The target was the protein-export protein SecB: MTAENGAQGAVSPSLNILAQYIKDLSFENPGAPRSLQGRENAPAININVNVNANPISGSDFDVVLTLNAEAKDGDKILFAAELVYGGVFRIAGFPQEHMLPVLFIECPRLLFPFARQIIADVTRNGGFPPLMIDPIDFSQMFAQRVAEEQAKAQVQAVPN

The starting antibody Fv, numbered sequentially along each chain, was: VH: EVQLVQSGAEVKKPGESLRISCKGSGYAFTMSVMEWVRQMPGKGLEWMGDINPYLSNTNYSPSFQGHVTISADKSISTAYLQWSSLKASDTAMYYCARTSVVDIPAMDYWGQGTLVTVSS VL: DIVMTQTPLSLPVTPGEPASISCKSSQSLYDSYYGGDGLTWYLQKPGQSPQLLIYWGSKRFSGVPDRFSGSGSGTDFTLKISRVEAEDVGVYYCQNSAQEIKTFGQGTKLEIK

In silico complex, binder last:
Amino acid sequence: MTAENGAQGAVSPSLNILAQYIKDLSFENPGAPRSLQGRENAPAININVNVNANPISGSDFDVVLTLNAEAKDGDKILFAAELVYGGVFRIAGFPQEHMLPVLFIECPRLLFPFARQIIADVTRNGGFPPLMIDPIDFSQMFAQRVAEEQAKAQVQAVPN
Amino acid sequence: EVQLVQSGAEVKKPGESLRISCKGSGYAFTMSVMEWVRQMPGKGLEWMGDINPYLSNTNYSPSFQGHVTISADKSISTAYLQWSSLKASDTAMYYCARTSVVDIPAMDYWGQGTLVTVSS
Amino acid sequence: DIVMTQTPLSLPVTPGEPASISCKSSQSLYDSYYGGDGLTWYLQKPGQSPQLLIYWGSKRFSGVPDRFSGSGSGTDFTLKISRVEAEDVGVYYCQNSAQEIKTFGQGTKLEIK
């Protein structure tokens, strides 16, 4: 054991949520009240998910999770919901190469339970059974984004 | 094929400014970190700092904080190392290297080096 | 900052014999967030840019001969060459890649006796 704490002054990796907020929430139920009638077949649900991250200052970042949910009966839209849900994260002590994985995987993973509940609540208040979006694999989503950026770089870098 | 191509050798005088470059190709530039490493003549490797081109965030070794500026232009996949006022002690070989955010978390590809000579 | 200490600094080796280089860090390089040791080894051959050998303490980079191996954990790491060849001459560096500030060891110059 050293005579002093040898870890003093070292920055250990940390991730903290400083704030969470709804940036935008919209809900459309264009066929109401008729759309509330009982149905034999479950509507077709389409879910789109997007994550964006931007620095604010120093070690603080704004991470935004966008969820779009659309329910259809045949060609008719029963409801459409869009949630833009954000969090302010303080991230410190990580090597630079870990920053994008933290921002695009870990941060939205922390936001998702809250965003999921908001979508469930708005669909319930719309007169429908609550829509509980299944867990999202943010690691897979990030890997896909990197693969897409790599594909773009290969097209641009290949002269004929 | 990943390539990092650095700008050519420089001969400068103390007090002059300088910017050297490192152009990356064959990979997603914004999905990798660009590192800068100094090697003084006959000495070992010294990590200077890095940049995440997606975030534009930089980290600097305390030894280089305030002495150099690291930047990038993602539209041309190029990173820069810049001095506003060179010192004779800046005479060294300067390497760029990339670190992937998903594949191998290490400097897996290196530039050829830029020799900077600062003398009266 | 984490100090990286390599021993020996100079390593004369007879061709065909094994070689071992020690790297000790002033603090643990274990990253509990990602579950591994952020310790990396590089080789700089005479007149060349450095090249990656070992990452995550023990994983060999593509194209690196299997006579190179890395081991250790926490603060104590070792690079071993099972049979030194003439092409292995150069300076070997360990590096802390576990934190914001990435620090190199002083280097170990491997030479043929």

All the structures and outcomes here were computed, and none was measured in an experiment.

The first round paired heavy-chain N59L + light-chain Y33F, and all told, the variant was predicted to bind much like the starting design, our parent. Heavy-chain Asn59 had rested against the target's Gln96, which leucine only grazed. Light-chain Phe33 kept the tyrosine's contacts with SecB's Phe94, Val102 and Glu106, suggesting that this packing did not need the hydroxyl. Neither swap was kept.

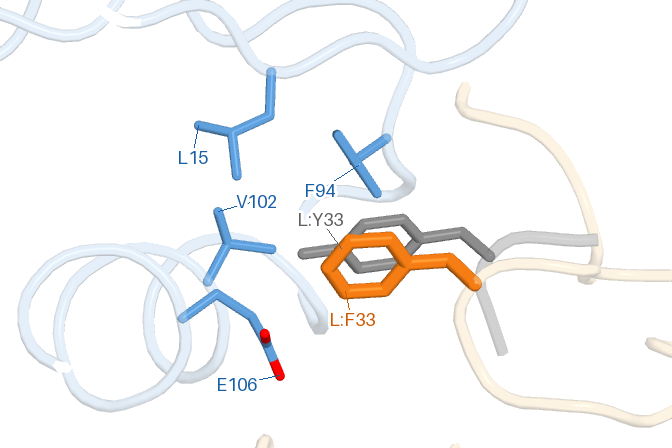
Light-chain Y33F, with the old side chain in gray, the new one in orange, and SecB's Leu15, Phe94, Val102 and Glu106 in blue. Here and below, any dashes link polar atoms that lie close in one sampled model; the text follows the consensus of the predictions, so the two can differ.

With heavy-chain T30V + S100T introduced, binding was expected to stay about the same. Both positions lay at the fringe of the interface. Val30 brushed the target's Leu100, as threonine had, and now also its Glu149, while heavy-chain position 100 still only skimmed SecB's Glu97. The parent stayed.

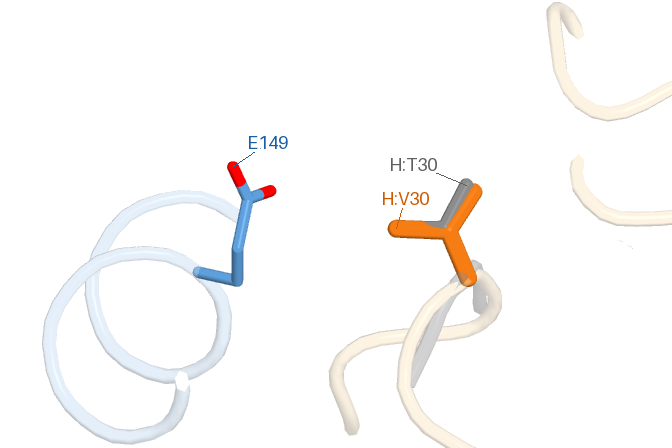
Heavy-chain T30V beside the target's Glu149.

In the light-chain Y33L + Q99G variant, predicted recognition of the target was essentially intact. The smaller Leu33 gave up SecB's Phe94, Val102 and Glu106 and settled against its His98. Gly99, like the glutamine before it, made only glancing contact around the target's Pro95. An aromatic ring at light-chain position 33 therefore seemed dispensable, but the pair was not adopted.

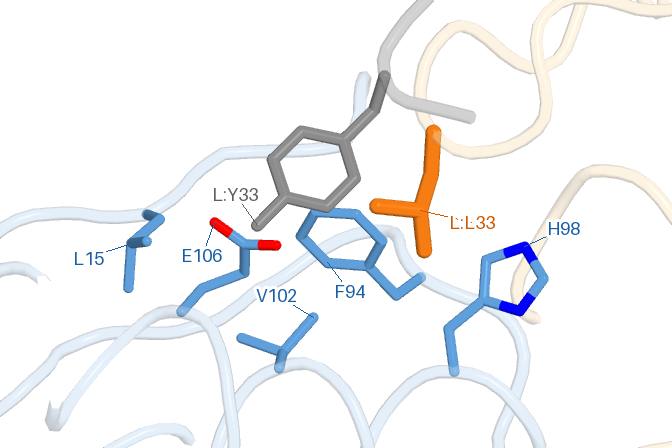
Light-chain Y33L with the target's Leu15, Phe94, His98, Val102 and Glu106.

Next came heavy-chain Y27F + Y54F, and the computed verdict was that it helped binding. In CDR-H1, either ring at position 27 barely reached SecB's Gln150 and Ala153. In CDR-H2, Phe54 lay against the target's Leu100 and Phe104, just as tyrosine had. Shedding a hydroxyl may have suited that hydrophobic patch, but the contacts showed no clear gain, and heavy-chain Gly26 even lost a backbone hydrogen bond to the target's Gln154. This variant became the parent.

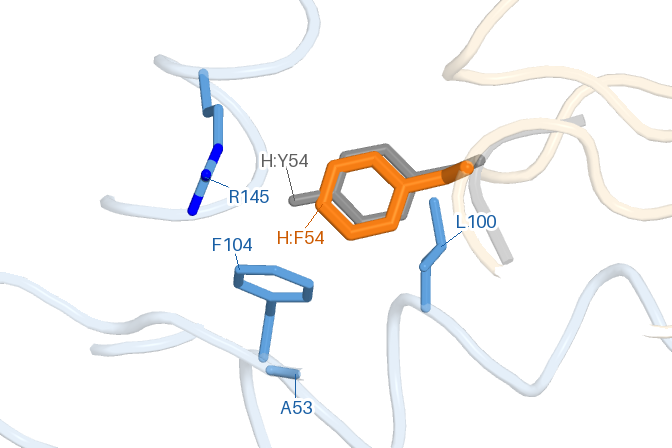
Heavy-chain Y54F among the target's Ala53, Leu100, Phe104 and Arg145.

The light-chain A98Q + K102R change seemed to hurt predicted binding. In CDR-L3, Arg102 preserved the lysine's salt bridge to SecB's Glu97, and Gln98 added only a faint touch on its Pro13 to the existing one on Pro95. Light-chain Tyr33 actually gained a hydrogen bond to the target's Glu106, so the contacts did not explain the decline. Both swaps were dropped.

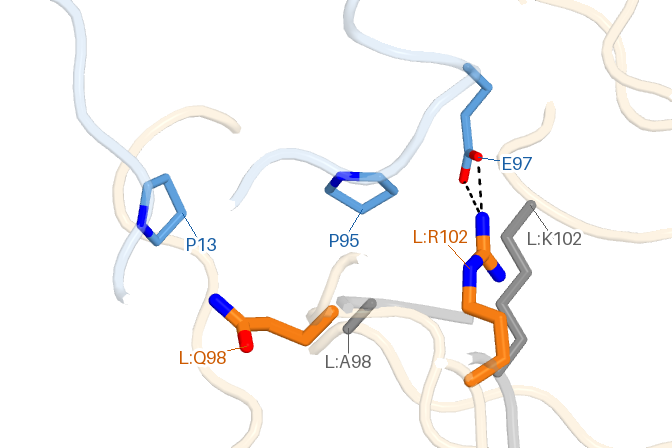
Light-chain A98Q + K102R with the target's Pro13, Pro95 and Glu97.

Following heavy-chain E35H + light-chain E100S, modelled binding was about unaltered. Heavy-chain Glu35 had held a negative charge close to the target's Glu97, and histidine replaced that pairing with a hydrogen bond. Meanwhile, light-chain Ser100 lost the glutamate's packing against SecB's Gly93 and only brushed its Phe94 and Pro95. A gain and a loss may have cancelled, and the parent stood.

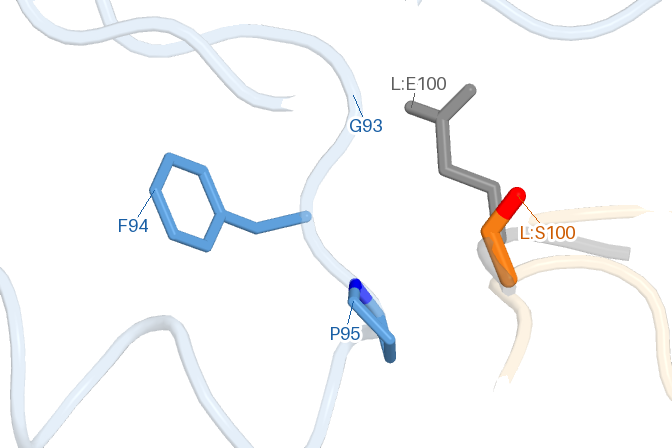
Light-chain E100S near the target's Gly93, Phe94 and Pro95.

All told, the heavy-chain F27H + T58W variant was predicted to bind more weakly. His27 remained at the edge of SecB's Gln150 and Ala153, and Trp58, for all its bulk, only grazed the target's Gln96, as threonine had. These contacts offered no clear reason for the loss, and the pair was set aside.

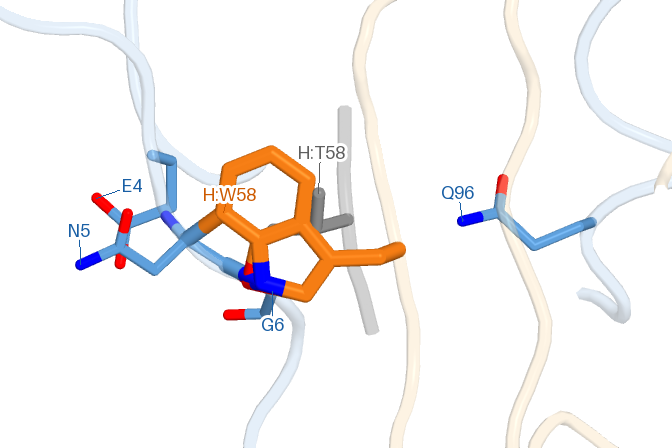
Heavy-chain T58W with the target's Glu4, Asn5, Gly6 and Gln96.

When heavy-chain T30Y + light-chain D31L was introduced, computed binding weakened. Heavy-chain Tyr30 turned a marginal contact with the target's Glu149 into real packing. But light-chain Asp31 had hydrogen-bonded to SecB's His98, and leucine, whose side chain cannot do that, merely skimmed the target's Pro13. Losing the aspartate's bond was a plausible cost, although light-chain Tyr34 picked up a bond to the same histidine. Heavy-chain Val102 also came away from SecB's Phe142. The parent was retained.

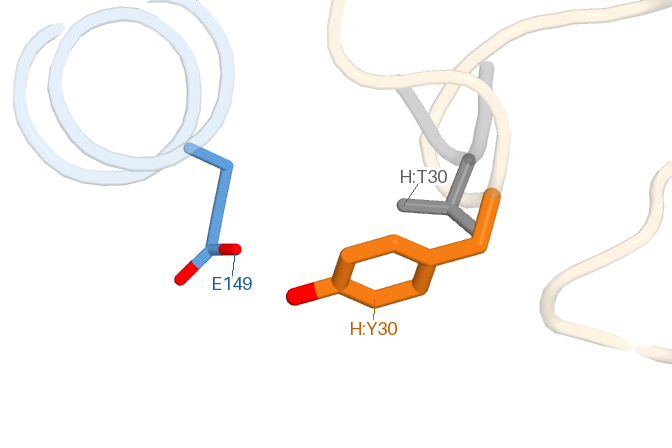
Heavy-chain T30Y beside the target's Glu149.

In the heavy-chain A28V + light-chain Y33R variant, predicted recognition was far poorer. Heavy-chain Ala28 had sat against the target's Glu149 with a backbone hydrogen bond to its Gln150; valine pressed on both but lacked the bond. Light-chain Arg33 still met SecB's Phe94, as tyrosine did in this parent. Elsewhere, heavy-chain Met31 and Val101 lost their packing on the target's Glu149 and Phe142, respectively. The branched valine may have disturbed the fit along that helix, though the new positive charge could also have contributed. Neither swap went forward.

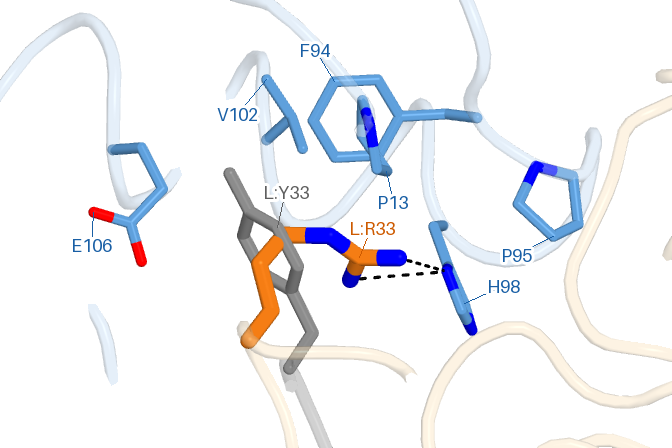
Light-chain Y33R with the target's Pro13, Phe94, Pro95, His98, Val102 and Glu106.

For heavy-chain F27Y + light-chain Q99T, the prediction was that it hardly mattered for binding. The restored heavy-chain Tyr27 still only brushed SecB's Gln150 and Ala153. Light-chain Thr99 stayed loosely near the target's Val11 and Pro95 and just reached its Gly93. Getting the tyrosine back at no apparent cost hinted that heavy-chain Y54F had mattered more in the fourth round, though the accompanying swap prevented a clean test. The parent was unchanged.

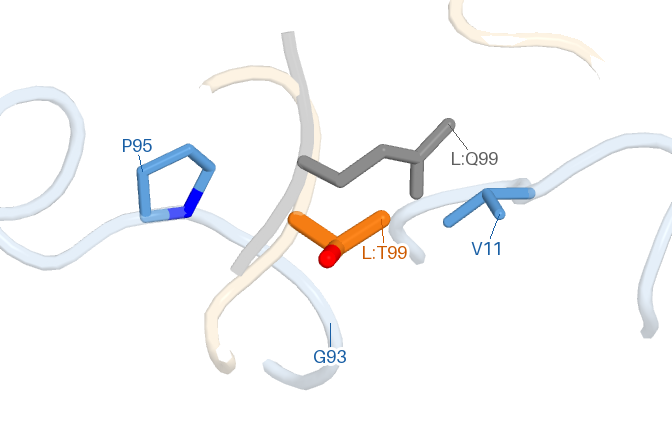
Light-chain Q99T near the target's Val11, Gly93 and Pro95.

The heavy-chain N52T + light-chain E100I change seemed to help predicted binding. Heavy-chain Asn52 had scarcely touched SecB, whereas threonine hydrogen-bonded to the target's Gln96 and packed against both that residue and Leu100, a mixed site suited to a hydroxyl and a methyl group. Light-chain Ile100 kept the contact with SecB's Gly93 and added its Phe94, bringing a hydrophobic side chain to an aromatic one.

Contacts shifted elsewhere too. Heavy-chain Met31 traded the target's Glu149 for its Leu100 and Phe142, and heavy-chain Gly26 regained its backbone bond to SecB's Gln154, while heavy-chain Ala28 lost its own to SecB's Gln150. Neither swap could take the credit alone, and both went into the new parent.

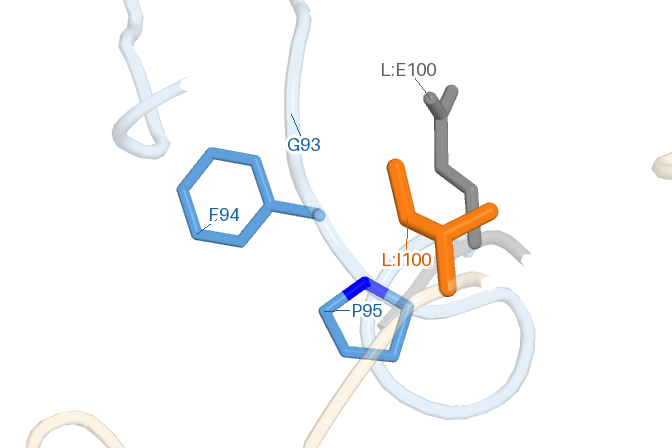
Light-chain E100I near the target's Gly93, Phe94 and Pro95.

Following heavy-chain T30G + light-chain S32D, expected binding was much as before. Heavy-chain Gly30 gave up only a faint touch on the target's Leu100, and light-chain position 32 had no lasting contact as either serine or aspartate. Both sites appeared peripheral, and the swaps were left behind.

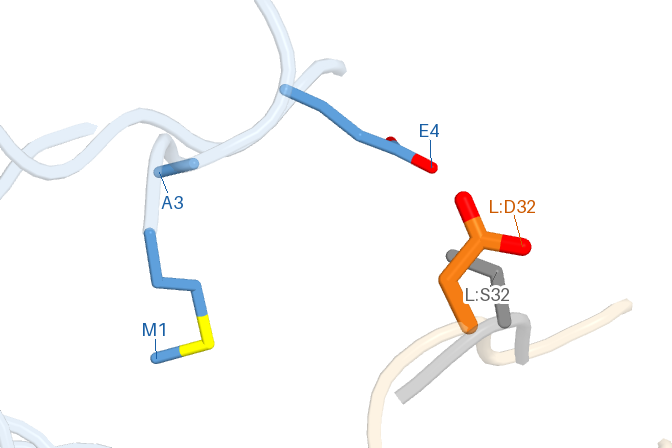
Light-chain S32D with the target's Met1, Ala3 and Glu4.

All told, the heavy-chain A28V + D50Q variant was computed to bind far more weakly. Val28 met SecB's Glu149 and Gln150, as alanine did. Gln50 still lay against the target's Gln96 but exchanged the aspartate's hydrogen bond to it for one to neighbouring Glu97. Heavy-chain Val33 and Thr52 stopped packing on that Gln96, although other contacts to it formed, and heavy-chain Met31 lost the target's Phe142.

The pair was discarded. A28V had now featured in two large losses, which cast suspicion on it without isolating it. This parent already lacked the backbone bond from position 28, so the valine's bulk was a likelier common cause than the loss of that bond.

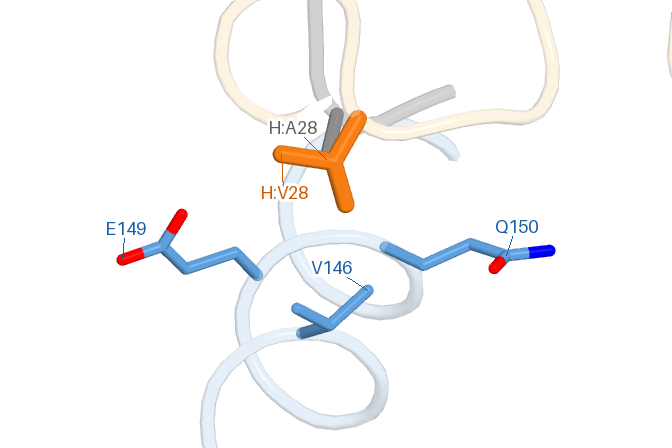
Heavy-chain A28V beside the target's Val146, Glu149 and Gln150.

With heavy-chain D50Q + light-chain D31N introduced, binding was predicted to weaken. Heavy-chain Gln50 again kept the packing on SecB's Gln96 but lost the hydrogen bond, although heavy-chain Asn59 gained one there. Light-chain Asn31 lost the bond to the target's His98 and only brushed its Pro13 and Pro95. Neutral amides thus seemed poor substitutes for at least one of these aspartates, and the parent stayed.

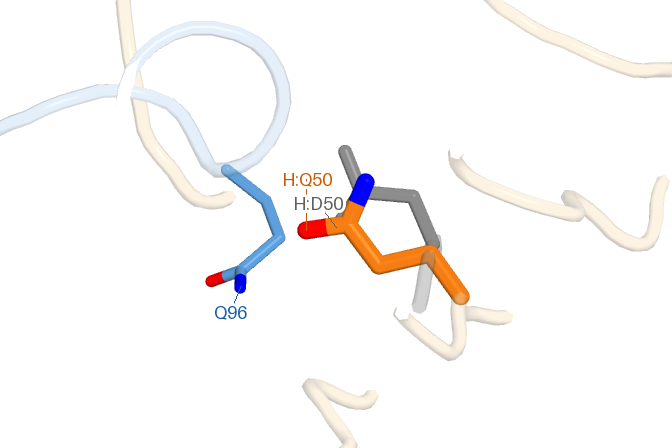
Heavy-chain D50Q beside the target's Gln96.

The best design overall came from the eleventh round and carried heavy-chain Y27F + N52T + Y54F with light-chain E100I. It was predicted to bind better than the start, through a confidently modelled interface: VH: EVQLVQSGAEVKKPGESLRISCKGSGFAFTMSVMEWVRQMPGKGLEWMGDITPFLSNTNYSPSFQGHVTISADKSISTAYLQWSSLKASDTAMYYCARTSVVDIPAMDYWGQGTLVTVSS VL: DIVMTQTPLSLPVTPGEPASISCKSSQSLYDSYYGGDGLTWYLQKPGQSPQLLIYWGSKRFSGVPDRFSGSGSGTDFTLKISRVEAEDVGVYYCQNSAQIIKTFGQGTKLEIK

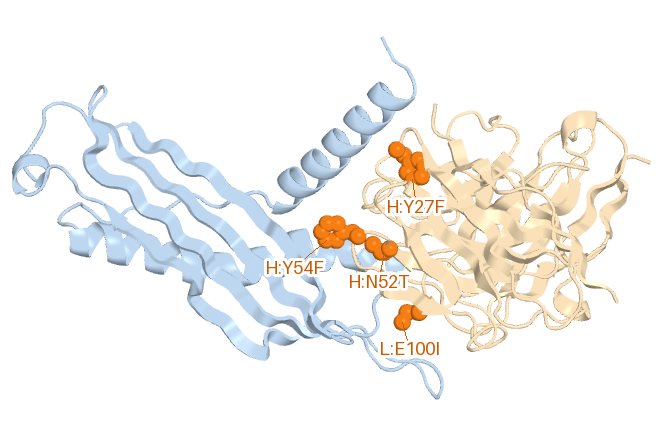
The whole final complex, with SecB in pale blue, the binder in pale orange and the side chains that differ from the start as orange spheres.

So what did SecB want from a binder? The predictions favored hydrophobic side chains over its helical surface around Leu100, Phe104, Phe142 and Val146, supplied by heavy-chain Met31, Phe54, Leu55, Val101 and Val102, with light-chain Ile100 covering the target's loop at Gly93 and Phe94. They also favored matched partners for the polar stretch between those patches: heavy-chain Asp50, Thr52 and Asn57 hydrogen-bonding to SecB's Gln96, light-chain Lys102 pairing with its Glu97, and light-chain Asp31 bonding to its His98. A small alanine appeared to suit heavy-chain position 28, against the target's Glu149 and Gln150.

The predictions argued most strongly against designs with valine at that position, and also against those that replaced light-chain Asp31 or heavy-chain Asp50. Light-chain position 33 tolerated phenylalanine or leucine, while arginine there remained suspect, and adding large side chains at the rim brought no predicted benefit. Since every round combined two swaps, each preference at a single position remained an inference.